How can a small helical protein grip a surface that combines exposed hydrophobic side chains with a long, lysine-rich loop? That is the problem posed by this target, a zinc finger CHC2-type domain-containing protein from Bacillota. Nothing here is measured: all structures and effects on binding are computed predictions.

Target sequence: MNIFQTVKENVTARQAAEQYGLKVNKNGMICCPFHDDRHPSMKVDKGFCCFACGAKGDVITFVADFFHIVPLEAAKKLAEDFRIPIFTDSSKKRNTSKKKEKPKRTLYQTEKKFEEWERESIRILSDYLHLLEEWKVSHAPKMPDEEWKAEFIEACQQTEKINYHLDLLVFGELQDRIEFLLDSGKDVKRIEERMEEYRRNNKEQTGRSIGSEGNEL

Starting minibinder, 93 residues: NSEERLRRLAIKFVREIVESYDDEDKEDVFRIFLTFVELVLAQIRGDEKEVEEAEKELDEELDKFSDEDQEELIRKMSFIGIYILLEHNYGDN

Predicted structure:
Amino acid sequence: MNIFQTVKENVTARQAAEQYGLKVNKNGMICCPFHDDRHPSMKVDKGFCCFACGAKGDVITFVADFFHIVPLEAAKKLAEDFRIPIFTDSSKKRNTSKKKEKPKRTLYQTEKKFEEWERESIRILSDYLHLLEEWKVSHAPKMPDEEWKAEFIEACQQTEKINYHLDLLVFGELQDRIEFLLDSGKDVKRIEERMEEYRRNNKEQTGRSIGSEGNEL
Amino acid sequence: NSEERLRRLAIKFVREIVESYDDEDKEDVFRIFLTFVELVLAQIRGDEKEVEEAEKELDEELDKFSDEDQEELIRKMSFIGIYILLEHNYGDN
Repeated sequence: MNIFQTVKENVTARQAAEQYGLKVNKNGMICCPFHDDRHPSMKVDKGFCCFACGAKGDVITFVADFFHIVPLEAAKKLAEDFRIPIFTDSSKKRNTSKKKEKPKRTLYQTEKKFEEWERESIRILSDYLHLLEEWKVSHAPKMPDEEWKAEFIEACQQTEKINYHLDLLVFGELQDRIEFLLDSGKDVKRIEERMEEYRRNNKEQTGRSIGSEGNEL
Repeated sequence: NSEERLRRLAIKFVREIVESYDDEDKEDVFRIFLTFVELVLAQIRGDEKEVEEAEKELDEELDKFSDEDQEELIRKMSFIGIYILLEHNYGDN
């Protein structure tokens, strides 16, 4: 395991923010150090994300940008400041001689597709969470002996998991988001299909009465 | 076979990435990325023994490179994995 992996496993962006004198409030928010910020706009957890300026990354990126140093120096600084043992025989390790890269179409396209997948997943899971929250009220048993409706059972079983997944997609590190895609990508697809079927069925029965009137003029 | 389709697509992506390396490193980097492709396919199958074996092999091969090169290789492996997983979950199959 290299110094970057070792540091990321032992130090969170929240811990780094506290170590370097930034005030973390009860909600895990700080005033963003990367733009002129008078109100807490940056969430710090394992990584960081500023809702105002869009700065985001892992703890090493945070420290690299905060101190204006390269990522390797940031990793070394974190290891020193948090007393993380670093075992390296790096004097004999090889370095690649990289040519200047030509445009990597598939790599760039994959990055864009992942960003799109994340945005769509957040939207799908958010819509589902709102539906689950509605079902907790609308399909709740009213009498103690009433048989529980399937929608209420689903809402009670799924709400916490969906909240956790939304937090992971919004604030999680890349590796955590990839693991979510591995473990739960099919589930997001299944939920998307379920929501599309739900919207279609409700549009046919309620959309005609709730939807905006046509613009026939 | 959907796994064989994923393997062929992933290897094509791997070849594209490997072109950015010097000739002396291409064979080693290609082997690393190929081992990682097999790791991801094993994860999709749920074959935990193959995953553990591939992880051990990757760790040994990555240790030959500097920490900065390891991070770049891991970043590229991350996007190879993303590519496979998106094709697996949302591909035209």

Each design makes swaps in the reference, the best binder so far, and is compared with it. Swaps carry forward only when a design becomes the new reference.

## Design 1

Q: On binder helix 4, Asp67 hydrogen-bonds to the target's Ile3 backbone, and Glu71 pairs with target Lys8. What does D67W+E71L do?

A: It is predicted to weaken binding. Both new side chains reach target Leu72, but the added hydrophobic contact apparently fails to repay the lost hydrogen bond and salt bridge.

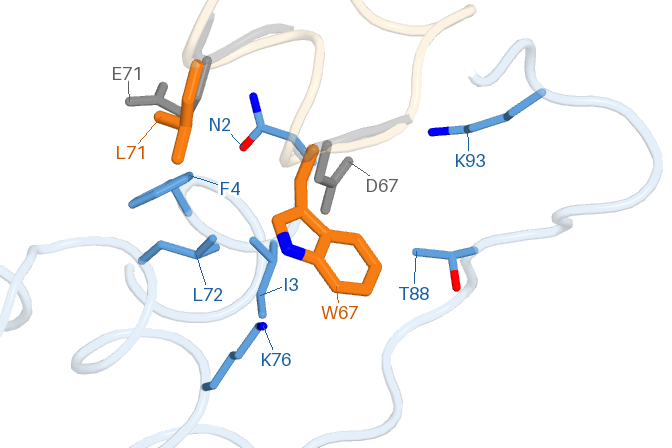
D67W+E71L near target Ile3, Phe4 and Leu72, with old side chains gray, new ones orange and target residues blue. Each close-up shows one of several predicted models, with close polar atoms joined by dashes; a bond that most other predictions lack is treated as absent in the text.

## Design 2

Q: Binder Asp63 (helix 3) grazes target Lys93, while Gln70 (helix 4) hydrogen-bonds to target Asn2. How does D63F+Q70N fare?

A: It is a predicted loss. Phe63 meets target Phe87 and Lys93, but the shorter Asn70 loses steady contact and binder Asp67 releases target Ile3. A looser hold on the target's N-terminus may be responsible.

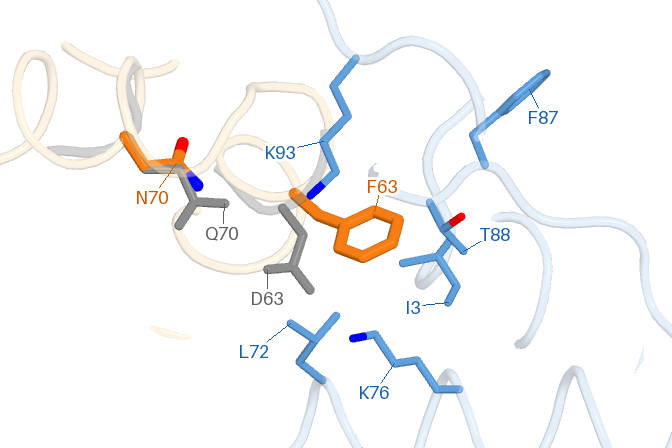
D63F+Q70N near target Ile3, Phe87 and Lys93, with the old binder laid onto the new pose.

## Design 3

Q: Binder Gln70 bonds to target Asn2, and Tyr83, further along helix 4, rests against target Thr106. What follows from Q70M+Y83V?

A: A large predicted loss follows, with no reliable placement of the binder. Removing the amide, the ring or both could be the cause.

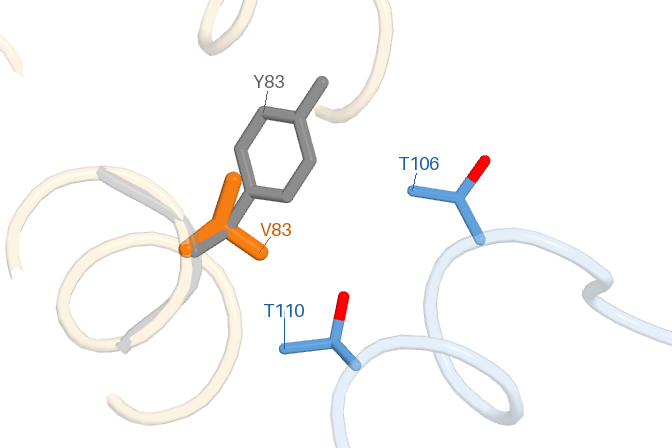
Y83V near target Thr106 and Thr110, with the variant laid onto the reference pose.

## Design 4

Q: Binder Glu16 (helix 1) hydrogen-bonds to target Thr106, and loop residue Phe65 lies against target Arg94 and Thr96. What about E16T+F65L?

A: It is predicted to be severely damaging, and the binding geometry becomes uncertain. Threonine lacks glutamate's reach and charge, and leucine lacks a flat ring; either could matter.

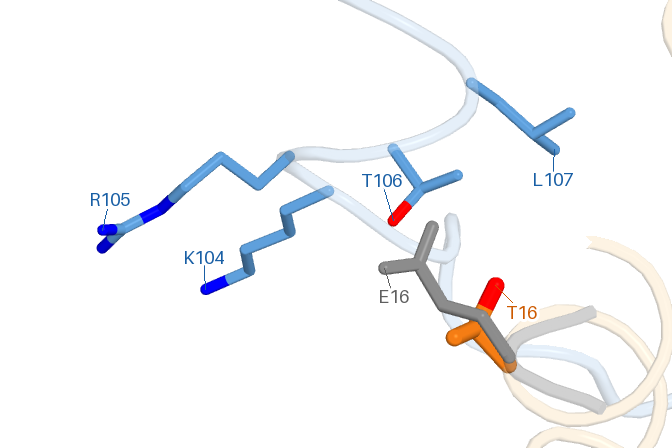
E16T beside target Lys104, Arg105, Thr106 and Leu107.

## Design 5

Q: On helix 4, binder Lys76 pairs with target Glu101, and Asn89 hydrogen-bonds to the target's Leu181 backbone. What does K76Y+N89T do?

A: It is predicted to strengthen binding and becomes the reference. Tyr76 lies against target Lys104 and Leu107, while Thr89 fits against target Gly185 and Lys186. This packing may outweigh the lost polar contacts, though neither swap can be credited alone.

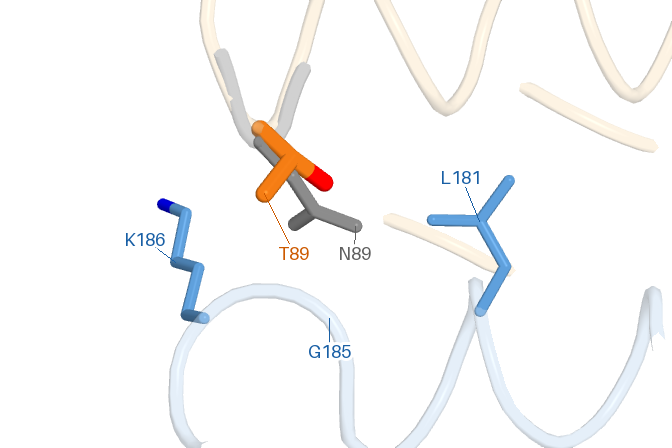
N89T beside target Leu181, Gly185 and Lys186.

## Design 6

Q: Binder loop residue Tyr21 touches target Thr96, and Tyr76 covers target Lys104 and Leu107. How does Y21W+Y76L compare?

A: It is predicted to be tolerated, and the reference stays. Trp21 keeps the contact with target Thr96, while Leu76 only brushes target Leu107, suggesting that the ring at 76 is dispensable.

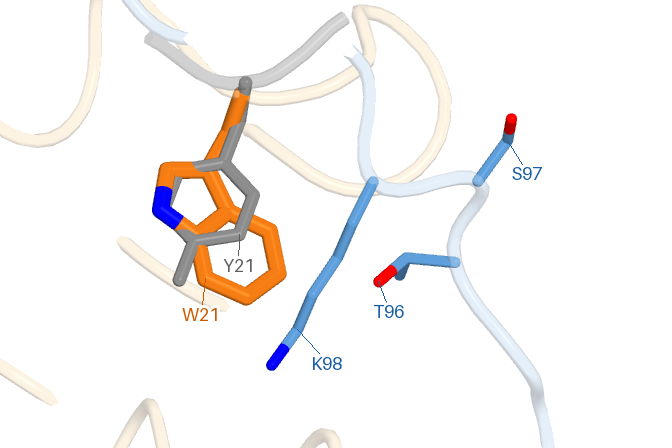
Y21W beside target Thr96, Ser97 and Lys98.

## Design 7

Q: Binder Ser20 (helix 1) skims target Lys100 and Lys104, while Ile82 (helix 4) sits among target Thr110, Phe114 and Ile178. What comes of S20T+I82H?

A: It is expected to reduce affinity sharply, and no convincing complex emerges. Polar histidine probably suits this largely hydrophobic patch poorly, although Thr20 may contribute.

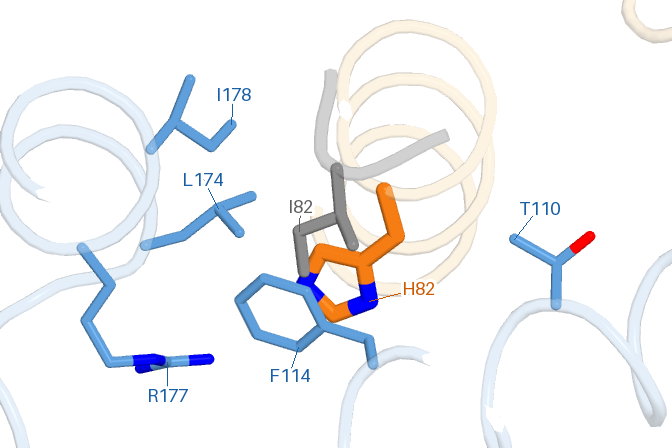
I82H among target Thr110, Phe114, Leu174 and Ile178.

## Design 8

Q: Binder Leu85 (helix 4) contacts target Leu181 and Leu182, and the terminal Asn93 grazes target Lys189. What does L85Q+N93S do?

A: It is predicted to be damaging. Ser93 stays marginal and Gln85 meets the same leucines, but binder Gln43 leaves target Leu182. Placing an amide against nonpolar side chains is the likely cost.

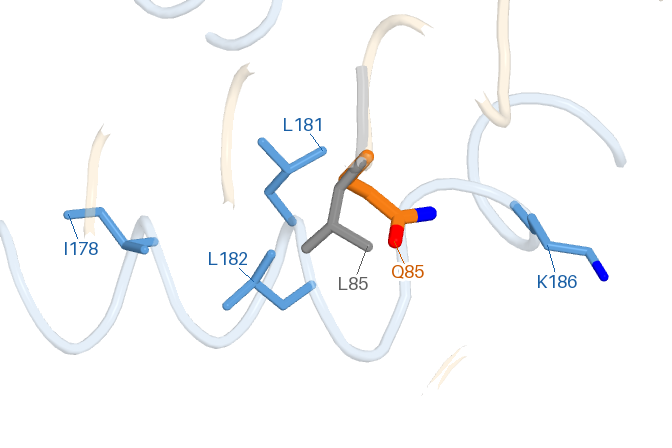
L85Q beside target Ile178, Leu181 and Leu182.

## Design 9

Q: Binder Ile17 (helix 1) scarcely reaches target Lys104, while Glu71 now bonds to target Asn2 and touches target Phe4. How does I17L+E71A fare?

A: It is a predicted gain and becomes the reference. Leu17 reaches target Leu107, binder Glu16 adds a hydrogen bond to the target's Arg105 backbone, and Ala71 has no lasting contact. Helix 1 may sit better, or alanine may stabilize helix 4.

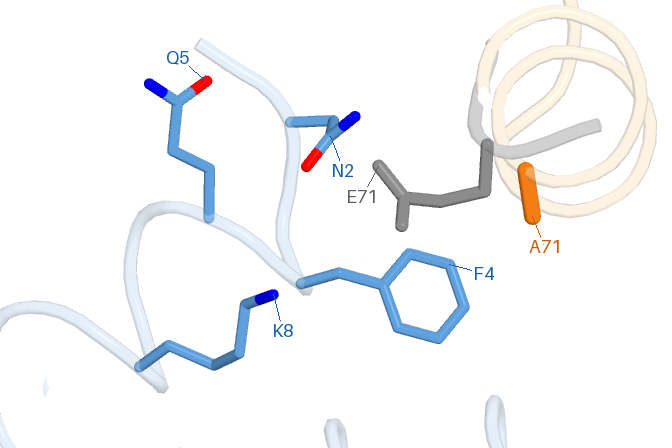
E71A near target Asn2, Phe4, Gln5 and Lys8.

## Design 10

Q: Binder Lys64 (helix 3) bonds backbone to backbone with target Arg94, and Phe79 (helix 4) covers target Leu107, Thr110 and Glu111. What about K64A+F79H?

A: It is predicted to weaken binding greatly. Ala64 keeps the backbone bond and His79 hydrogen-bonds to target Glu111, but binder Glu16 loses its bonds to the target backbone. The smaller, more polar ring may unsettle nearby helix 1.

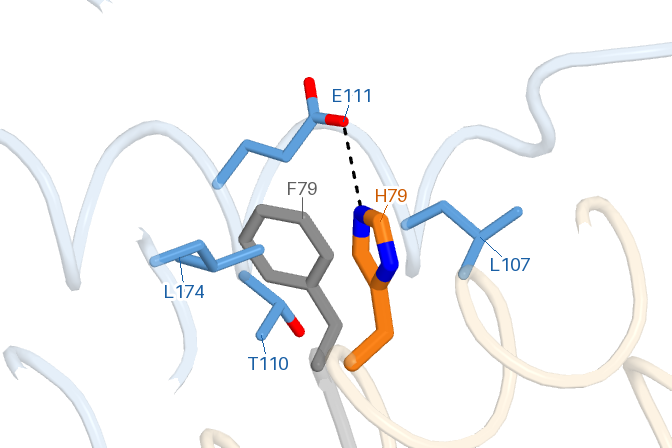
F79H beside target Leu107, Thr110 and Glu111.

## Design 11

Q: Binder Phe79 lies over target Leu107, and Thr89 against target Gly185 and Lys186. What does F79H+T89Y do?

A: The predicted loss is large. Tyr89 gains a hydrogen bond to the target's Leu182 backbone, yet binder Glu16 again releases the target backbone. The recurrence points toward His79, shared with design 10.

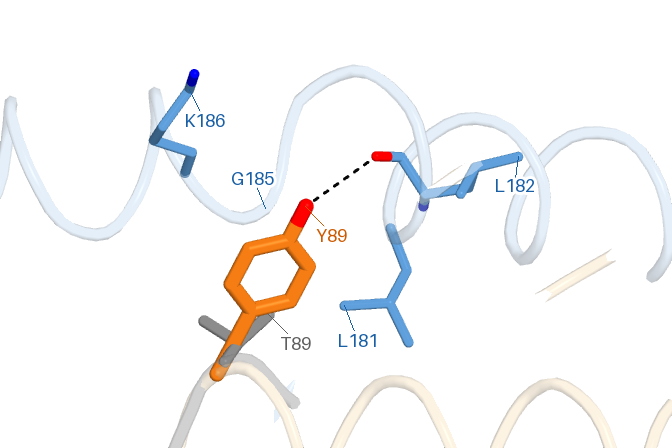
T89Y beside target Leu181, Leu182, Gly185 and Lys186.

## Design 12

Q: Binder Glu16 bonds to the backbone of target Arg105 and Thr106, and Glu24 (helix 2) to target Ser97. What follows from E16K+E24M?

A: It is predicted to be highly damaging, leaving no trustworthy bound arrangement. Lysine cannot accept hydrogen bonds as glutamate does, and both swaps remove negative charge near a basic loop, which probably hurts too.

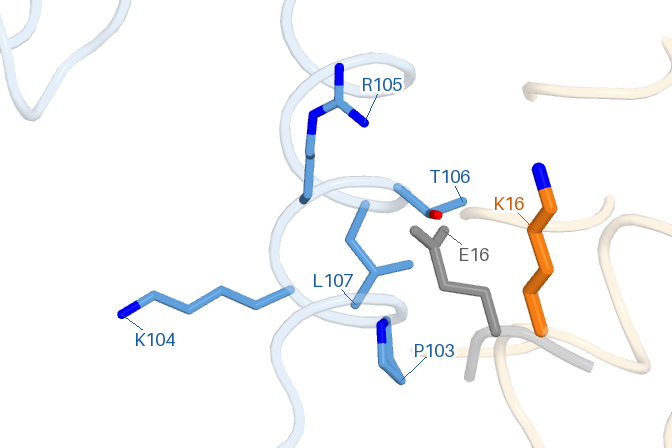
E16K beside target Lys104, Arg105 and Thr106.

## Design 13

Q: Binder Glu16 holds target Arg105 and Thr106, while Tyr90 (helix 4) touches and hydrogen-bonds to target Trp117. How does E16M+Y90T compare?

A: It is expected to reduce affinity. Met16 touches target Thr106 without bonding to it, and Thr90 hardly reaches target Trp117. Lost hydrogen bonds at both sites plausibly explain this.

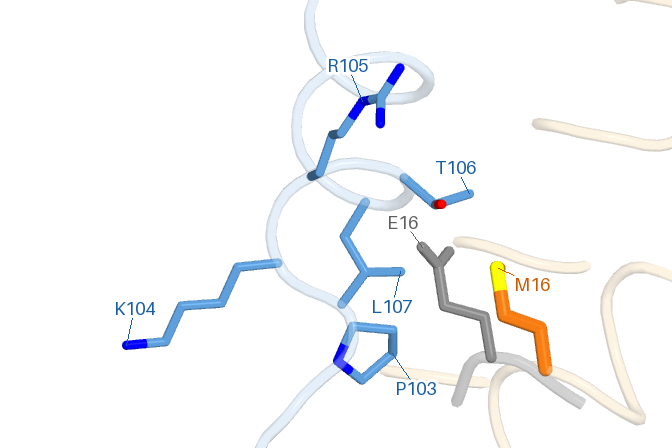
E16M beside target Lys104, Arg105 and Thr106.

## Design 14

Q: Binder Leu17 and Phe79 both contact target Leu107. What does L17I+F79Y do?

A: It is predicted to be tolerated, so the reference stands. Ile17 loses steady contact, while Tyr79 still covers target Leu107 and Glu111. Tyrosine seems an adequate stand-in for phenylalanine, and Leu17's contact appears inessential.

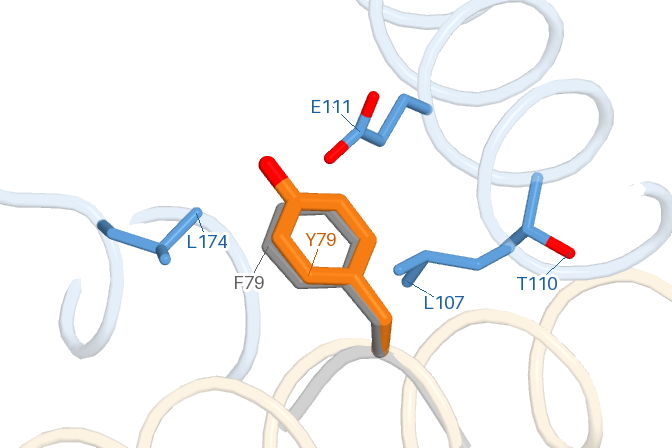
F79Y beside target Leu107, Thr110 and Glu111.

## Design 15

Q: Binder Glu16 bonds to target Arg105 and Thr106, and Leu85 meets target Leu181 and Leu182. What comes of E16M+L85I?

A: It is a large predicted loss, and the binder cannot be placed with confidence. Met16 also appears in the milder loss of design 13, so beta-branched Ile85 may add a cost, though no swap is isolated.

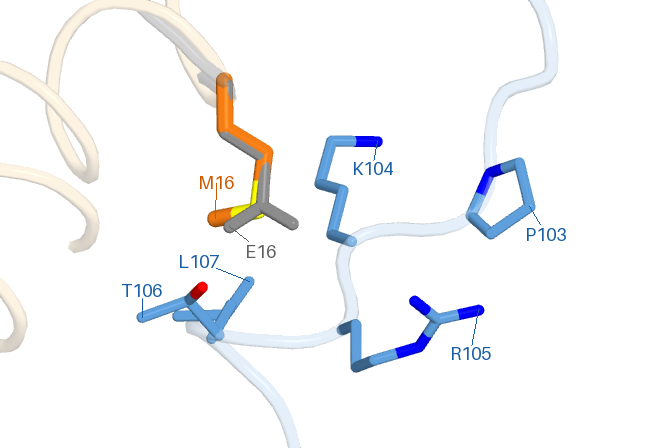
E16M near target Arg105 and Thr106, with the variant laid onto the reference pose.

## Design 16

Q: Binder Phe79 spans target Leu107, Thr110 and Glu111, and His88 (helix 4) leans on target Lys186. What about F79Y+H88D?

A: The pair is predicted to be tolerated and is not carried forward. Tyr79 keeps the ring's contacts, and Asp88 forms a salt bridge with target Lys186. That attraction may only repay the cost of shedding water.

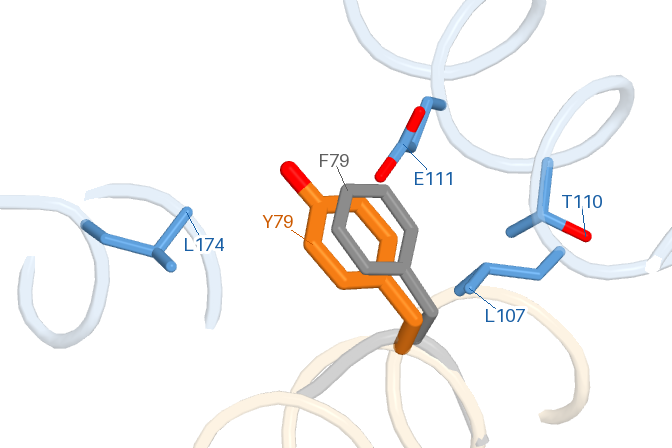
F79Y among target Leu107, Thr110, Glu111 and Leu174.

## Design 17

Q: Binder Leu17 touches target Leu107, and His88 touches target Lys186. How does L17Q+H88V fare?

A: It is expected to reduce affinity greatly. Gln17 hydrogen-bonds to target Thr106, binder Glu16 loses its bonds to the target backbone, and Val88 only brushes target Lys186. The new amide may displace its neighbor, though Val88 could share the blame.

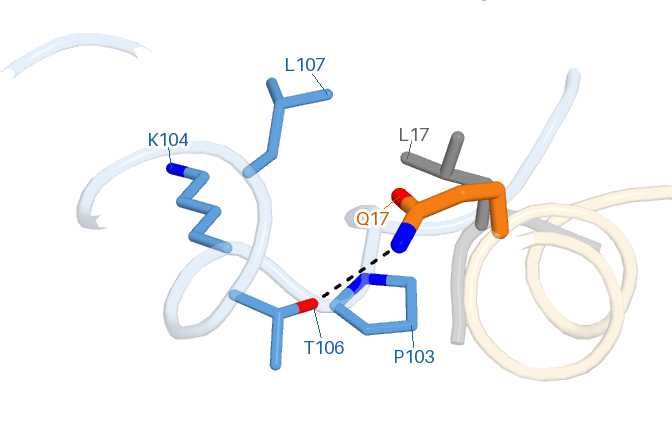
L17Q beside target Lys104, Thr106 and Leu107.

## Design 18

Q: Binder Phe79 rests on target Leu107, Thr110 and Glu111, and Thr89 on target Gly185 and Lys186. What does F79K+T89Q do?

A: It is predicted to be severely damaging, with no dependable structure of the complex. Lysine could in principle pair with target Glu111, but probably cannot replace the ring's packing. The part played by Gln89 is unresolved.

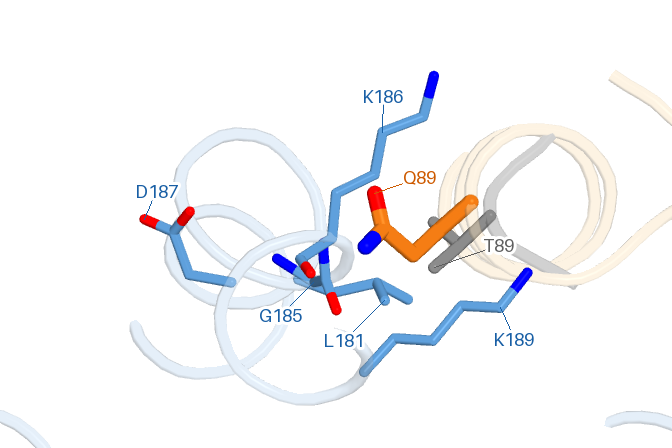
T89Q near target Gly185, Lys186 and Lys189, with the variant laid onto the reference pose.

## What the predictions favor

The best overall is design 9, which carries K76Y+N89T+I17L+E71A and is predicted to bind more strongly than the start, through a confidently modelled interface.

Final sequence: NSEERLRRLAIKFVRELVESYDDEDKEDVFRIFLTFVELVLAQIRGDEKEVEEAEKELDEELDKFSDEDQAELIRYMSFIGIYILLEHTYGDN

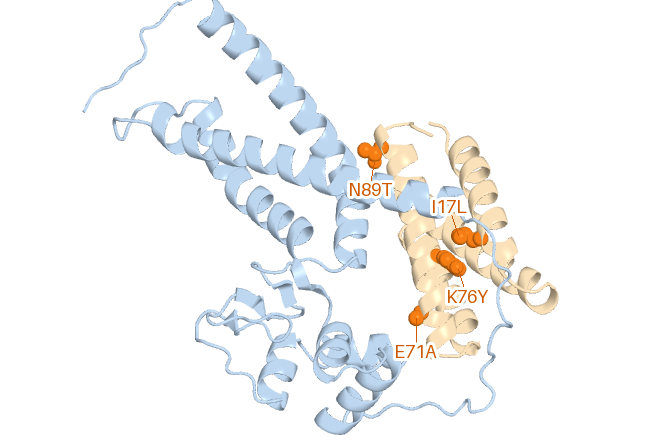
The final complex, with the target pale blue, the binder pale orange and side chains that differ from the start as orange spheres.

Because swaps come in pairs, preferences at single positions are inferences. The predictions favor a hydrophobic face on binder helix 4, laid against the target's helices. It calls for phenylalanine or tyrosine at 79, isoleucine at 82 and leucine at 85. Binder Tyr83, Tyr90 and the untested Leu86 extend that face from target Thr106 to Trp117.

They also favor glutamate at binder position 16, bonded to the backbone of target Arg105 and Thr106, with leucine or isoleucine beside it at 17. Every design that replaces Glu16 is a predicted loss. Binder Asp25, Asp28 and Asp69 engage the basic loop, though none is varied. Binder positions 21, 76 and 88 allow some latitude, and the small Ala71 and Thr89 each accompany a predicted gain.

The predictions argue against histidine or lysine at binder position 79, polar side chains at 17, 82 or 85, and bulky hydrophobic swaps that give up polar contacts near the target's N-terminus. They also disfavor gaining a new hydrogen bond at the expense of Glu16's hold on the target backbone.